# Editing a nanobody against a BrnT family toxin

The target is a bacterial BrnT family toxin.

Target sequence: MAKHHVTCHEARQVLLSGPGIRFAEKGYTEGENVYAAFGQTPGGRYLAVFFIYKQTLKTAVIISARDMSDKERNAYGRK

Starting nanobody sequence: QVQLVETGGGLVQPGGSLRLSCTASGFSFEFYNMYWVRQAPGKGLEWLSEIDVDGSYTSYADSVKGRFTISRDNAKNTLYLQMNSLQPDDTAVYFCAKPRYAGMTPSFGNMYWGQGTQVTVSS

This is the structural model for those sequences.
């Protein structure tokens, strides 16, 4: 489990890349659900980036990020 | 809302076995590492086991290694703990736990919990 930390830059790169978006968790506040963005950085790193989309501000607030699992990477590659 | 429901606890003799289940709703179960935690009477919380999002990595506390097995079925949104060779020291309330956000380092302050299921090992 030698996981490498995901930088803010890498997470932003994925969000700007036109990633696949999936629902992750319903938020406590209406309009603040958590979503997962699945994408690849220019450096070739496959990431799942978790963010809240604040609809009133039209902004994404990045919460966390991790490398994709093998299953996620395989599904990402099939699209 | 996040909901975790533990079942499968009960009274068992020393040396016996139980299988705990935890059903999850309100979130995409397959995106989150999941955990088992227990609290013995009068004691603090004890981390028991971790399983990653697809089940390829598991870890265990030394106190249960070799006796307990964590598993998950993402199609059923269910986490399991198989407990073998149970001893009186295993008497506790057992909790299924989900981190608040995926990819976060877990701590007792940033987890969602179920209500727990009681396991009693009588000597």
């Amino acid at each position: 489990m030698a996981k490498h930390h995901v930088t803010c830059h890498e997470a932003r790169q994925v969000l700007l890349s036109g990633p696949g978006i999936r629902f992750a968790e319903k938020g406590y506040t209406e309009g603040e659900n958590v979503y997962a963005a699945f994408g690849q950085t220019p450096g070739g790193r496959y990431l799942a980036v978790f963010f809240i989309y604040k609809q009133t501000l039209k902004t994404a607030v990045i919460i966390s990020a991790r490398d994709m699992s093998d299953k996620e990477r395989n599904a990402y590659g099939r699209k | 809302q996040v909901q975790l429901v533990e079942t499968g606890g009960g009274l068992v003799q020393p040396g016996g076995s139980l299988r705990l289940s935890c059903t999850a709703s309100g979130f995409s179960f397959e995106f989150y590492n999941m955990y088992w935690v227990r609290q013995a009477p009068g004691k603090g919380l004890e981390w028991l086991s971790e399983i990653d999002v697809d089940g390829s990595y598991t870890s265990y506390a030394d106190s249960v290694k070799g006796r307990f097995t964590i598993s998950r079925d993402n199609a059923k949104n269910t986490l399991y703990l198989q407990m073998n060779s149970l001893q009186p020291d295993d008497t506790a309330v057992y909790f299924c736990a989900k981190p608040r956000y995926a990819g976060m380092t877990p701590s007792f302050g940033n987890m969602y919990w179920g209500q727990g299921t009681q396991v009693t090992v009588s000597s």

All structures and outcomes described here were computed with a model, so they are plausible predictions that have not been checked by measurement.

## CDR1, CDR3 and the target's strands

The first variant combined F27Q in CDR1 with A102Y in CDR3 (numbering is sequential along each chain). In the starting design, the initial reference, F27 rested against target E25, while A102 touched target F50 and hydrogen-bonded through its backbone to target S64. The predicted effect was strongly negative, and the pair was dropped. The binder could no longer be placed reliably. Tyrosine may have been too bulky for the alanine's site, but either edit could have been responsible.

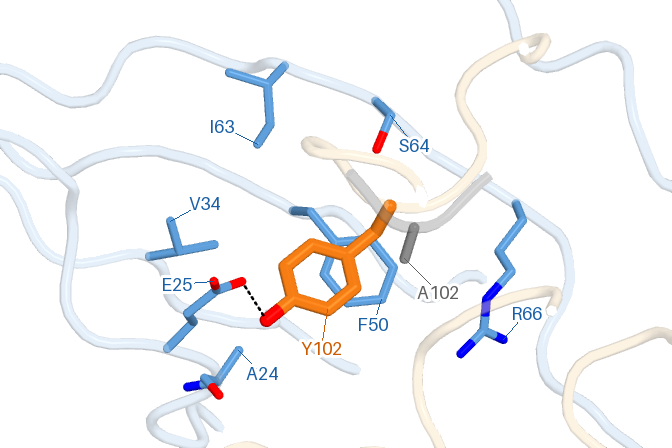
A102Y is shown with the old side chain in gray, the new one in orange, and target residues including F50, I63 and S64 in blue. In every panel, a dashed line is a polar contact in that particular model; the description keeps to bonds found in a majority of the models.

E30D and F31L came next, both in CDR1. E30 formed a salt bridge with target R22, and F31 lay against target R22, A24, A36, F38 and F50, with a backbone hydrogen bond to target R66. This variant was expected to be a stronger binder and became the reference. D30 kept the salt bridge, and L31 kept all of the phenylalanine's partners except A36. Leucine may have fitted this largely hydrophobic patch more comfortably than a rigid ring.

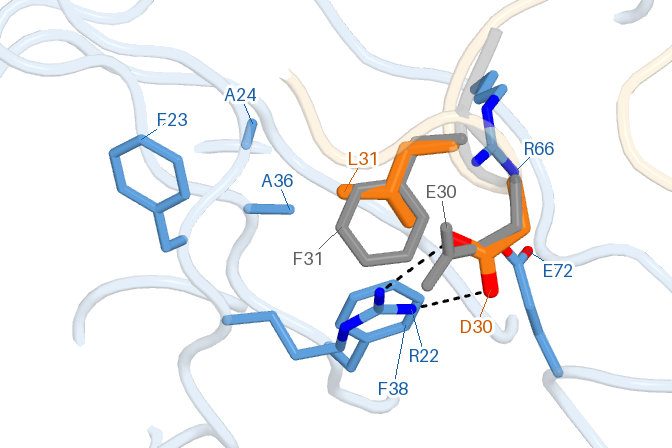
E30D and F31L are shown with target residues including R22, A24, A36 and F38.

L31F restored the phenylalanine while leaving D30 in place. L31 had been touching target R22, A24, F38 and F50. The reversal was predicted to diminish binding, so leucine stayed. The ring did regain target A36, which suggests that fit mattered more here than reach. This comparison also isolated position 31, showing that leucine was preferred alongside D30.

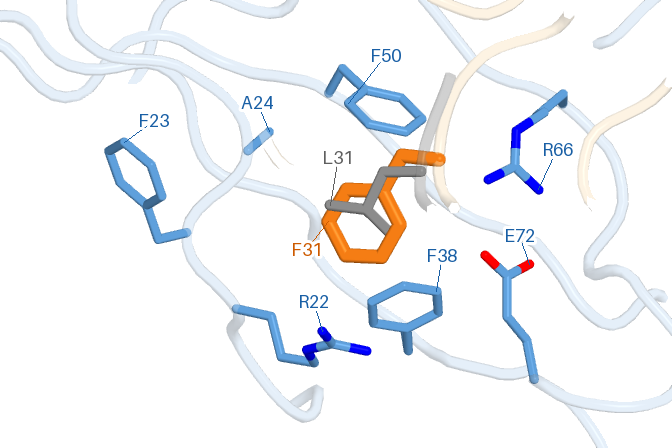
L31F appears among target residues including R22, A24, F38 and F50.

In CDR3, R100F replaced an arginine that lay against target Y28 and hydrogen-bonded to it. The edit was predicted to be harmless but offered no gain, and the reference stood. F100 lost Y28 and only grazed target E25, so the arginine's contacts probably contributed little overall.

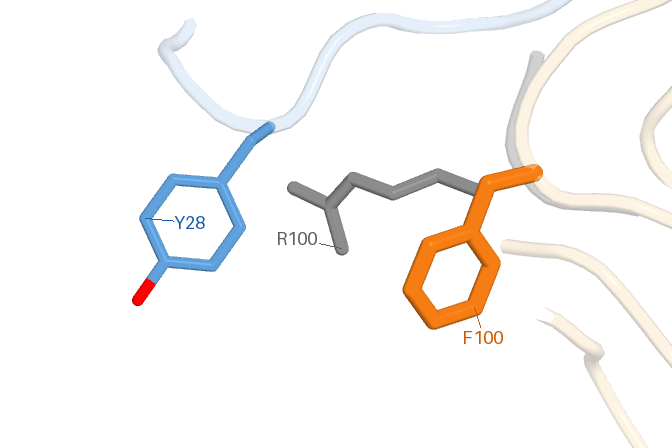
R100F is shown beside target Y28.

Y32H changed a CDR1 tyrosine that touched target A24 and hydrogen-bonded to target E25. The predicted effect was negative, and Y32 was retained. Histidine made only faint contact with either residue, although binder Y101 picked up target V34. The shorter side chain probably could not reach far enough to replace the tyrosine's hydroxyl.

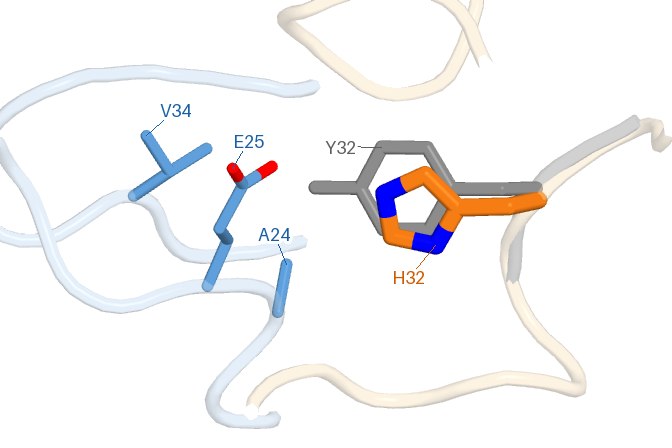
Y32H is shown with target A24, E25 and V34.

R100W tried a larger ring in place of the arginine that contacted target Y28. Predicted binding was essentially unchanged, so R100 remained. Like phenylalanine, tryptophan merely brushed target E25. Neither aromatic residue seemed to find a surface to bury itself against.

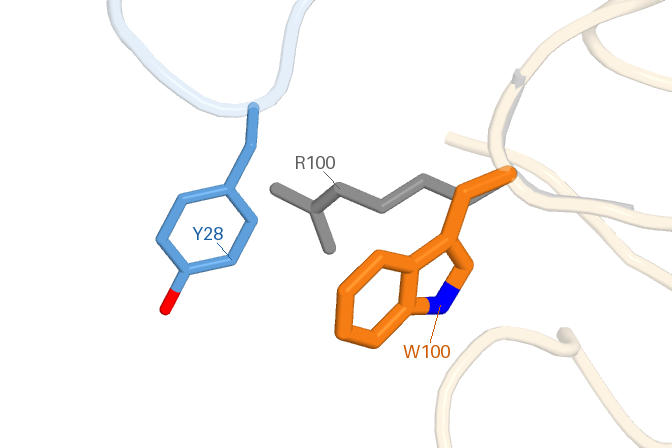
R100W is drawn next to target Y28.

Further along CDR3, M104L replaced a methionine in marginal contact with target I63 and S64. It was predicted to be helpful and entered the reference. L104 settled against S64, and a backbone-to-backbone hydrogen bond appeared between binder G26 and target K26. The branched, less flexible leucine may have seated the binder better, with effects extending to CDR1.

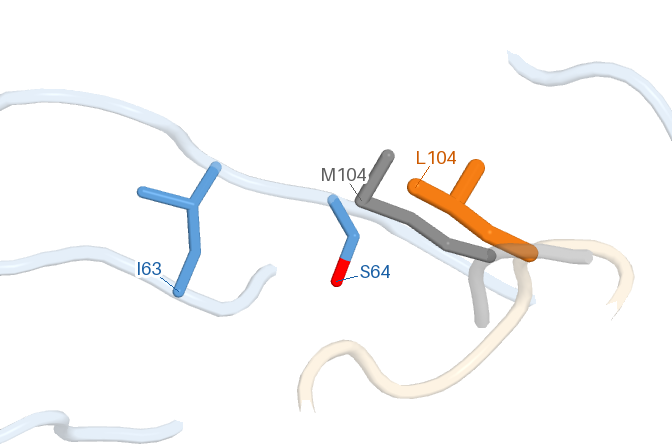
M104L is shown near target I63 and S64.

## CDR2 and the target's S69 to K71 stretch

S56D put a negative charge at a CDR2 position where serine had no lasting contact with the target. The edit was predicted to boost binding and was carried forward. D56 ended up near target D70, a like-charge pairing that does not explain the gain. However, binder D54 acquired hydrogen bonds to target S69 and the backbone of D70, so the benefit may have come indirectly, through the positioning of the loop.

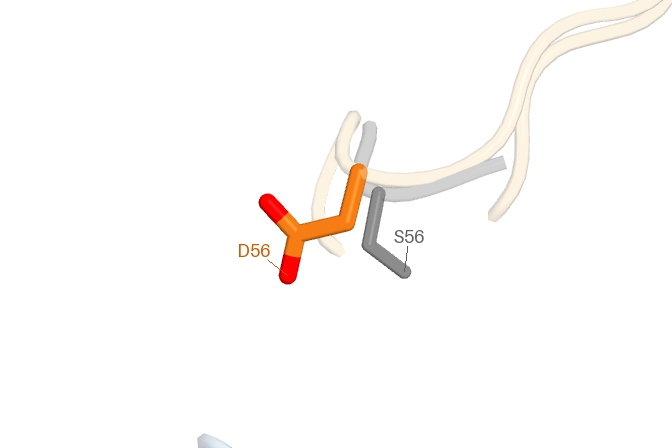
S56D is shown with no target residue close enough to be drawn.

D54Q then altered that nearby aspartate, which hydrogen-bonded to target S69 and the backbone of D70 and K71 while resting against K71. The result was expected to be a weaker binder and was set aside. Q54 still touched K71 but made none of the hydrogen bonds. Target D70 and K71 begin a helix, where exposed backbone NH groups generally welcome a short, negatively charged side chain. Glutamine was probably a poor match in both length and charge.

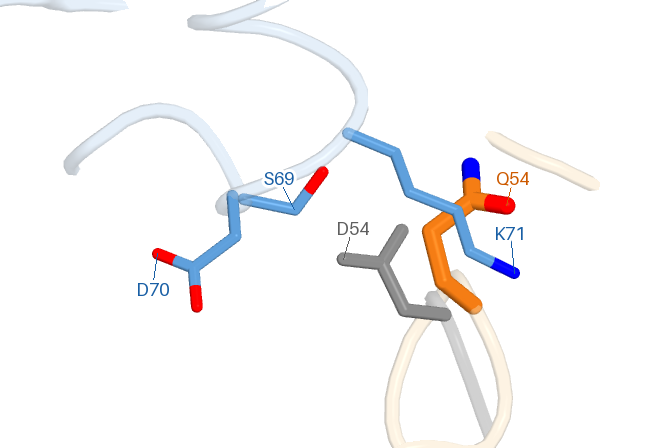
D54Q is shown with target S69, D70 and K71.

D54G removed the same side chain from its place beside target S69, D70 and K71. This was predicted to be very harmful, and D54 stayed. Glycine managed only a backbone hydrogen bond to K71. Distant contacts also disappeared: binder V2 with target E25, binder G26 with target K26, and binder L104 with target S64. Losing the aspartate while making the loop more flexible may have unsettled the whole pose.

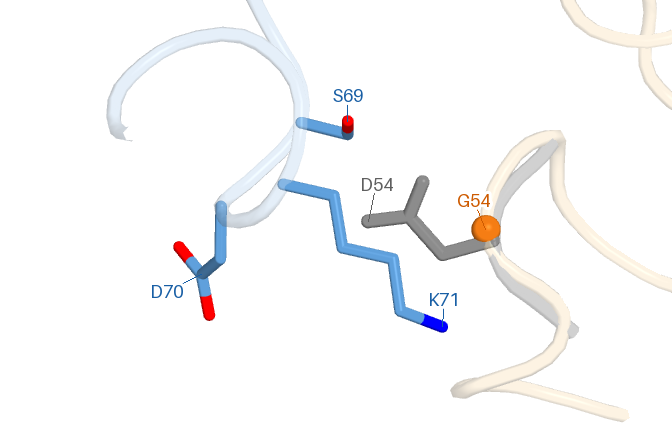
D54G is drawn alongside target S69, D70 and K71.

## Around target E25 and F50

The next variant paired F27Y with A102S. F27 lay against target E25, and A102 touched target F50 while its backbone hydrogen-bonded to target S64. The predicted effect was positive, making this the new reference. Those contacts all survived, S102 added a hydrogen bond to target R66, and binder Y112 came against target E25. Each edit added just a hydroxyl, which plausibly offered polar interactions without disturbing the fit, though neither was tested alone.

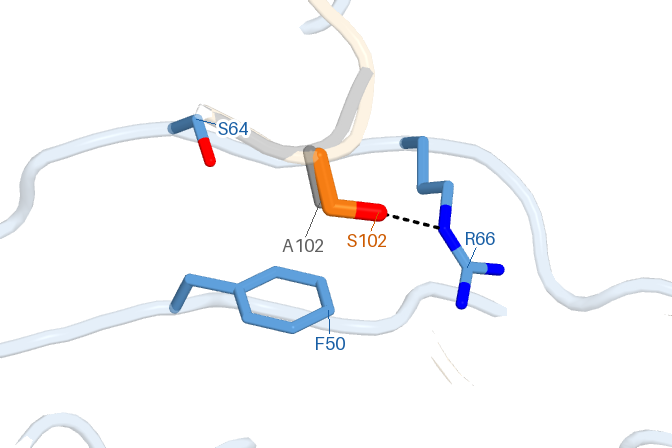
A102S is shown with target F50, S64 and R66.

L31N and Y101W were tried together. L31 occupied the patch formed by target R22, A24, F38 and F50, while Y101 leaned on target I63. A much weaker binder was expected, and neither edit was kept. No dependable pose emerged from which to read new contacts. Burying a polar amide against aromatic rings is usually costly, but the larger tryptophan could also have interfered.

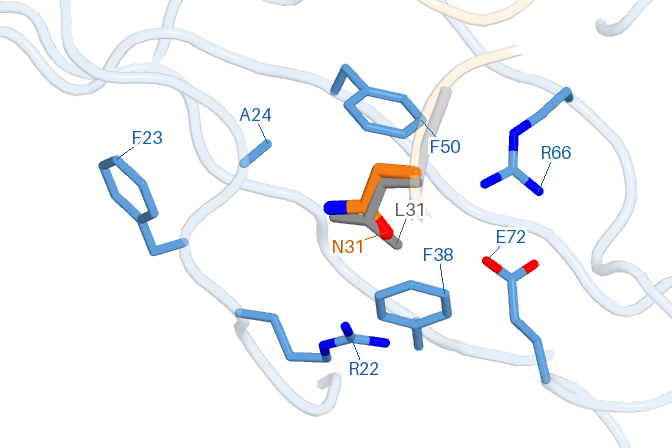
L31N appears with target residues including R22, A24, F38 and F50.

G26A added a methyl group to the CDR1 glycine whose backbone hydrogen-bonded to that of target K26. The predicted effect was neutral, and the reference kept its glycine. A26 made the same bond, as seems reasonable for an interaction that needs no side chain.

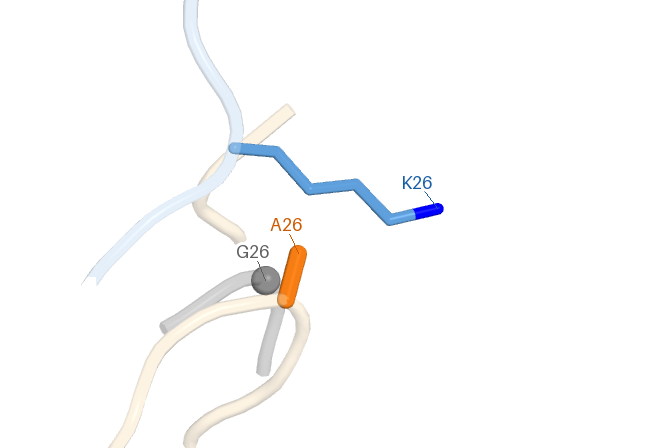
G26A is shown beside target K26.

Another variant combined S28L with Y101N. S28 hydrogen-bonded to the backbone of target F23 and sat against target A24, pairing backbone to backbone with it, while Y101 touched target I63. The pair was predicted to diminish binding sharply and was discarded. L28 kept the A24 pairing and contacted target R22, F23 and A24, but lost the bond to F23. N101 only skimmed target I63 and S64. Binder L31, Y32 and Y112 also lost their packing against target R22, A24 and E25, respectively. Either replacing the small hydroxyl side chain or removing the ring could have loosened the interface.

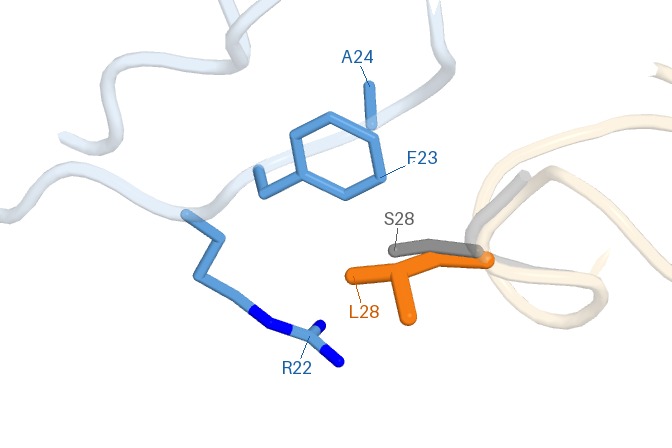
S28L is shown with target R22, F23 and A24.

Y27M and Y32I exchanged both CDR1 tyrosines for nonaromatic side chains. Y27 rested on target E25, and Y32 hydrogen-bonded to it while touching target A24. These edits were predicted to be harmful, so the tyrosines remained. M27 still reached E25, but I32 had no persistent partner, and binder Y112 lost its hydrogen bond and packing with E25. Binder D54 gained a backbone hydrogen bond to target K71. As with Y32H, weakened contacts around E25 were a likely cause, although Y27M may have contributed.

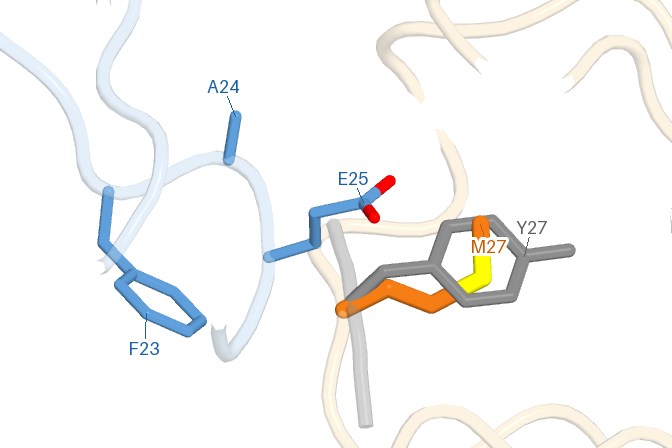
Y27M is drawn with target F23, A24 and E25.

## CDR2 and CDR3 near target R66

V53D and D56F moved a negative charge within CDR2. V53 had only slight contact with target R66 and S69, and D56 sat near target D70. The predicted effect was negative, leaving the reference unchanged. D53 formed a salt bridge with R66 but also approached the like charge of target E72, while F56 found no stable contact. Binder L31 lost target F38, and binder D54 lost its bond to the backbone of target D70. These costs apparently outweighed the new salt bridge.

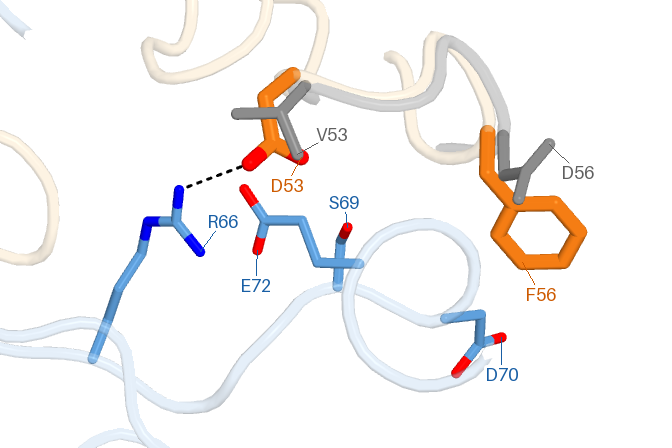
V53D and D56F are shown with target R66, S69, D70 and E72.

V53P was then paired with S102A. V53 lay loosely beside target R66 and S69, while S102 touched target F50 and hydrogen-bonded to target S64 and R66. This variant was expected to be a weaker binder and was not adopted. P53 just grazed R66, and A102 kept F50 and S64 but lost the R66 bond. Binder Y32 gained target F50 as binder L31 lost target F38. The result was consistent with a useful serine hydroxyl, but proline could equally have distorted CDR2.

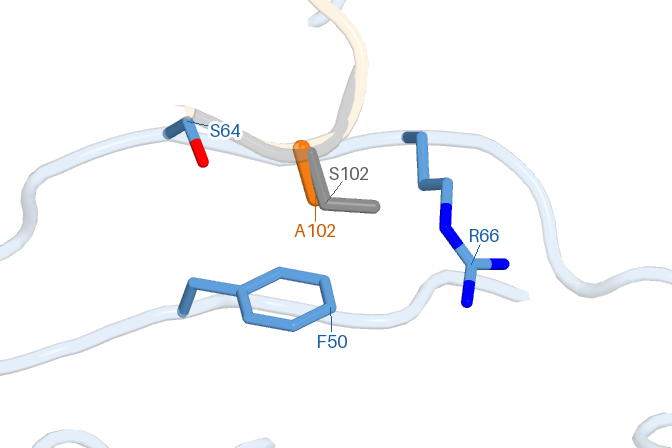
S102A is shown near target F50, S64 and R66.

S102R put a long, positive side chain in place of the serine that contacted target F50, S64 and R66. It was predicted to be very harmful, and S102 was kept. R102 lost those contacts and scarcely reached target I63. Binder Y101 gained target E25, Y28 and V34, while binder V2 lost E25, binder G26 lost its bond to target K26, and binder Y112 lost its hydrogen bond to E25. Arginine was probably too large and may have been repelled by R66, shifting the pose. A size limit would also fit the variant containing A102Y.

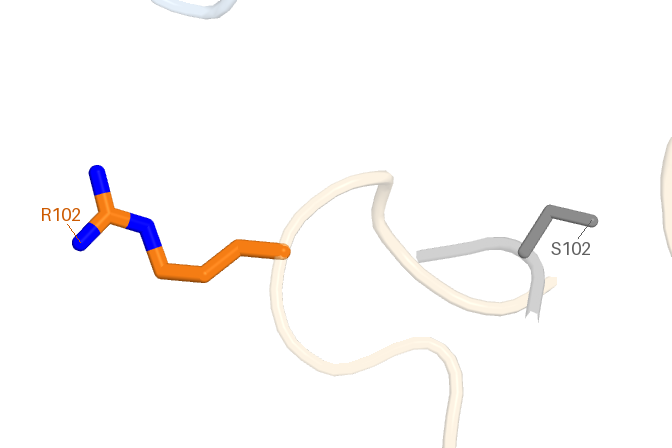
S102R is shown with the old binder laid onto the new pose and no target residue close enough to be drawn.

## The interface as a whole

The best design was the reference established by F27Y and A102S, which also carried E30D, F31L, S56D and M104L. It was expected to be a much stronger binder than the starting nanobody, and its interface was modelled with confidence.

Final nanobody sequence: QVQLVETGGGLVQPGGSLRLSCTASGYSFDLYNMYWVRQAPGKGLEWLSEIDVDGDYTSYADSVKGRFTISRDNAKNTLYLQMNSLQPDDTAVYFCAKPRYSGLTPSFGNMYWGQGTQVTVSS

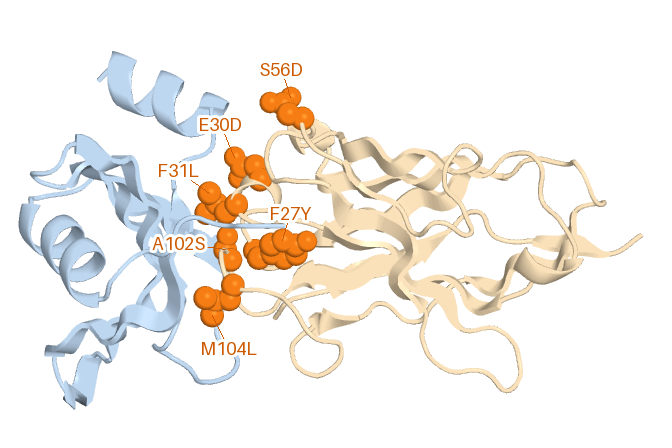
The final complex is shown with the target in pale blue, the binder in pale orange, and side chains that differ from the start as orange spheres.

Against this target, the predictions favored a CDR1 fitted closely to the exposed strands. That meant leucine over phenylalanine at binder position 31, against target F38 and F50, with an acidic residue at binder position 30 facing target R22. Binder S28 and the backbone at position 26 supplied hydrogen bonds to the target's main chain. Target E25 was surrounded by binder V2, Y27, Y32, Y112 and the salt-bridging K98, and tyrosine was the preferred residue at position 32.

In CDR2, the predictions favored aspartate at position 54 to engage the start of the target's helix, and aspartate at 56 for less clear reasons. In CDR3, they favored keeping Y101 against target I63, a small residue such as serine at 102 beside target F50 and R66, and leucine at 104 against target S64. Binder positions 26 and 100 tolerated the edits tried without benefiting.

The clearest things to avoid were bulk at binder position 102 and the loss of D54 or Y32. Asparagine at 31 or 101, tryptophan at 101, leucine at 28, and aspartate or proline at 53 were also suspect, although each was tested only as part of a pair.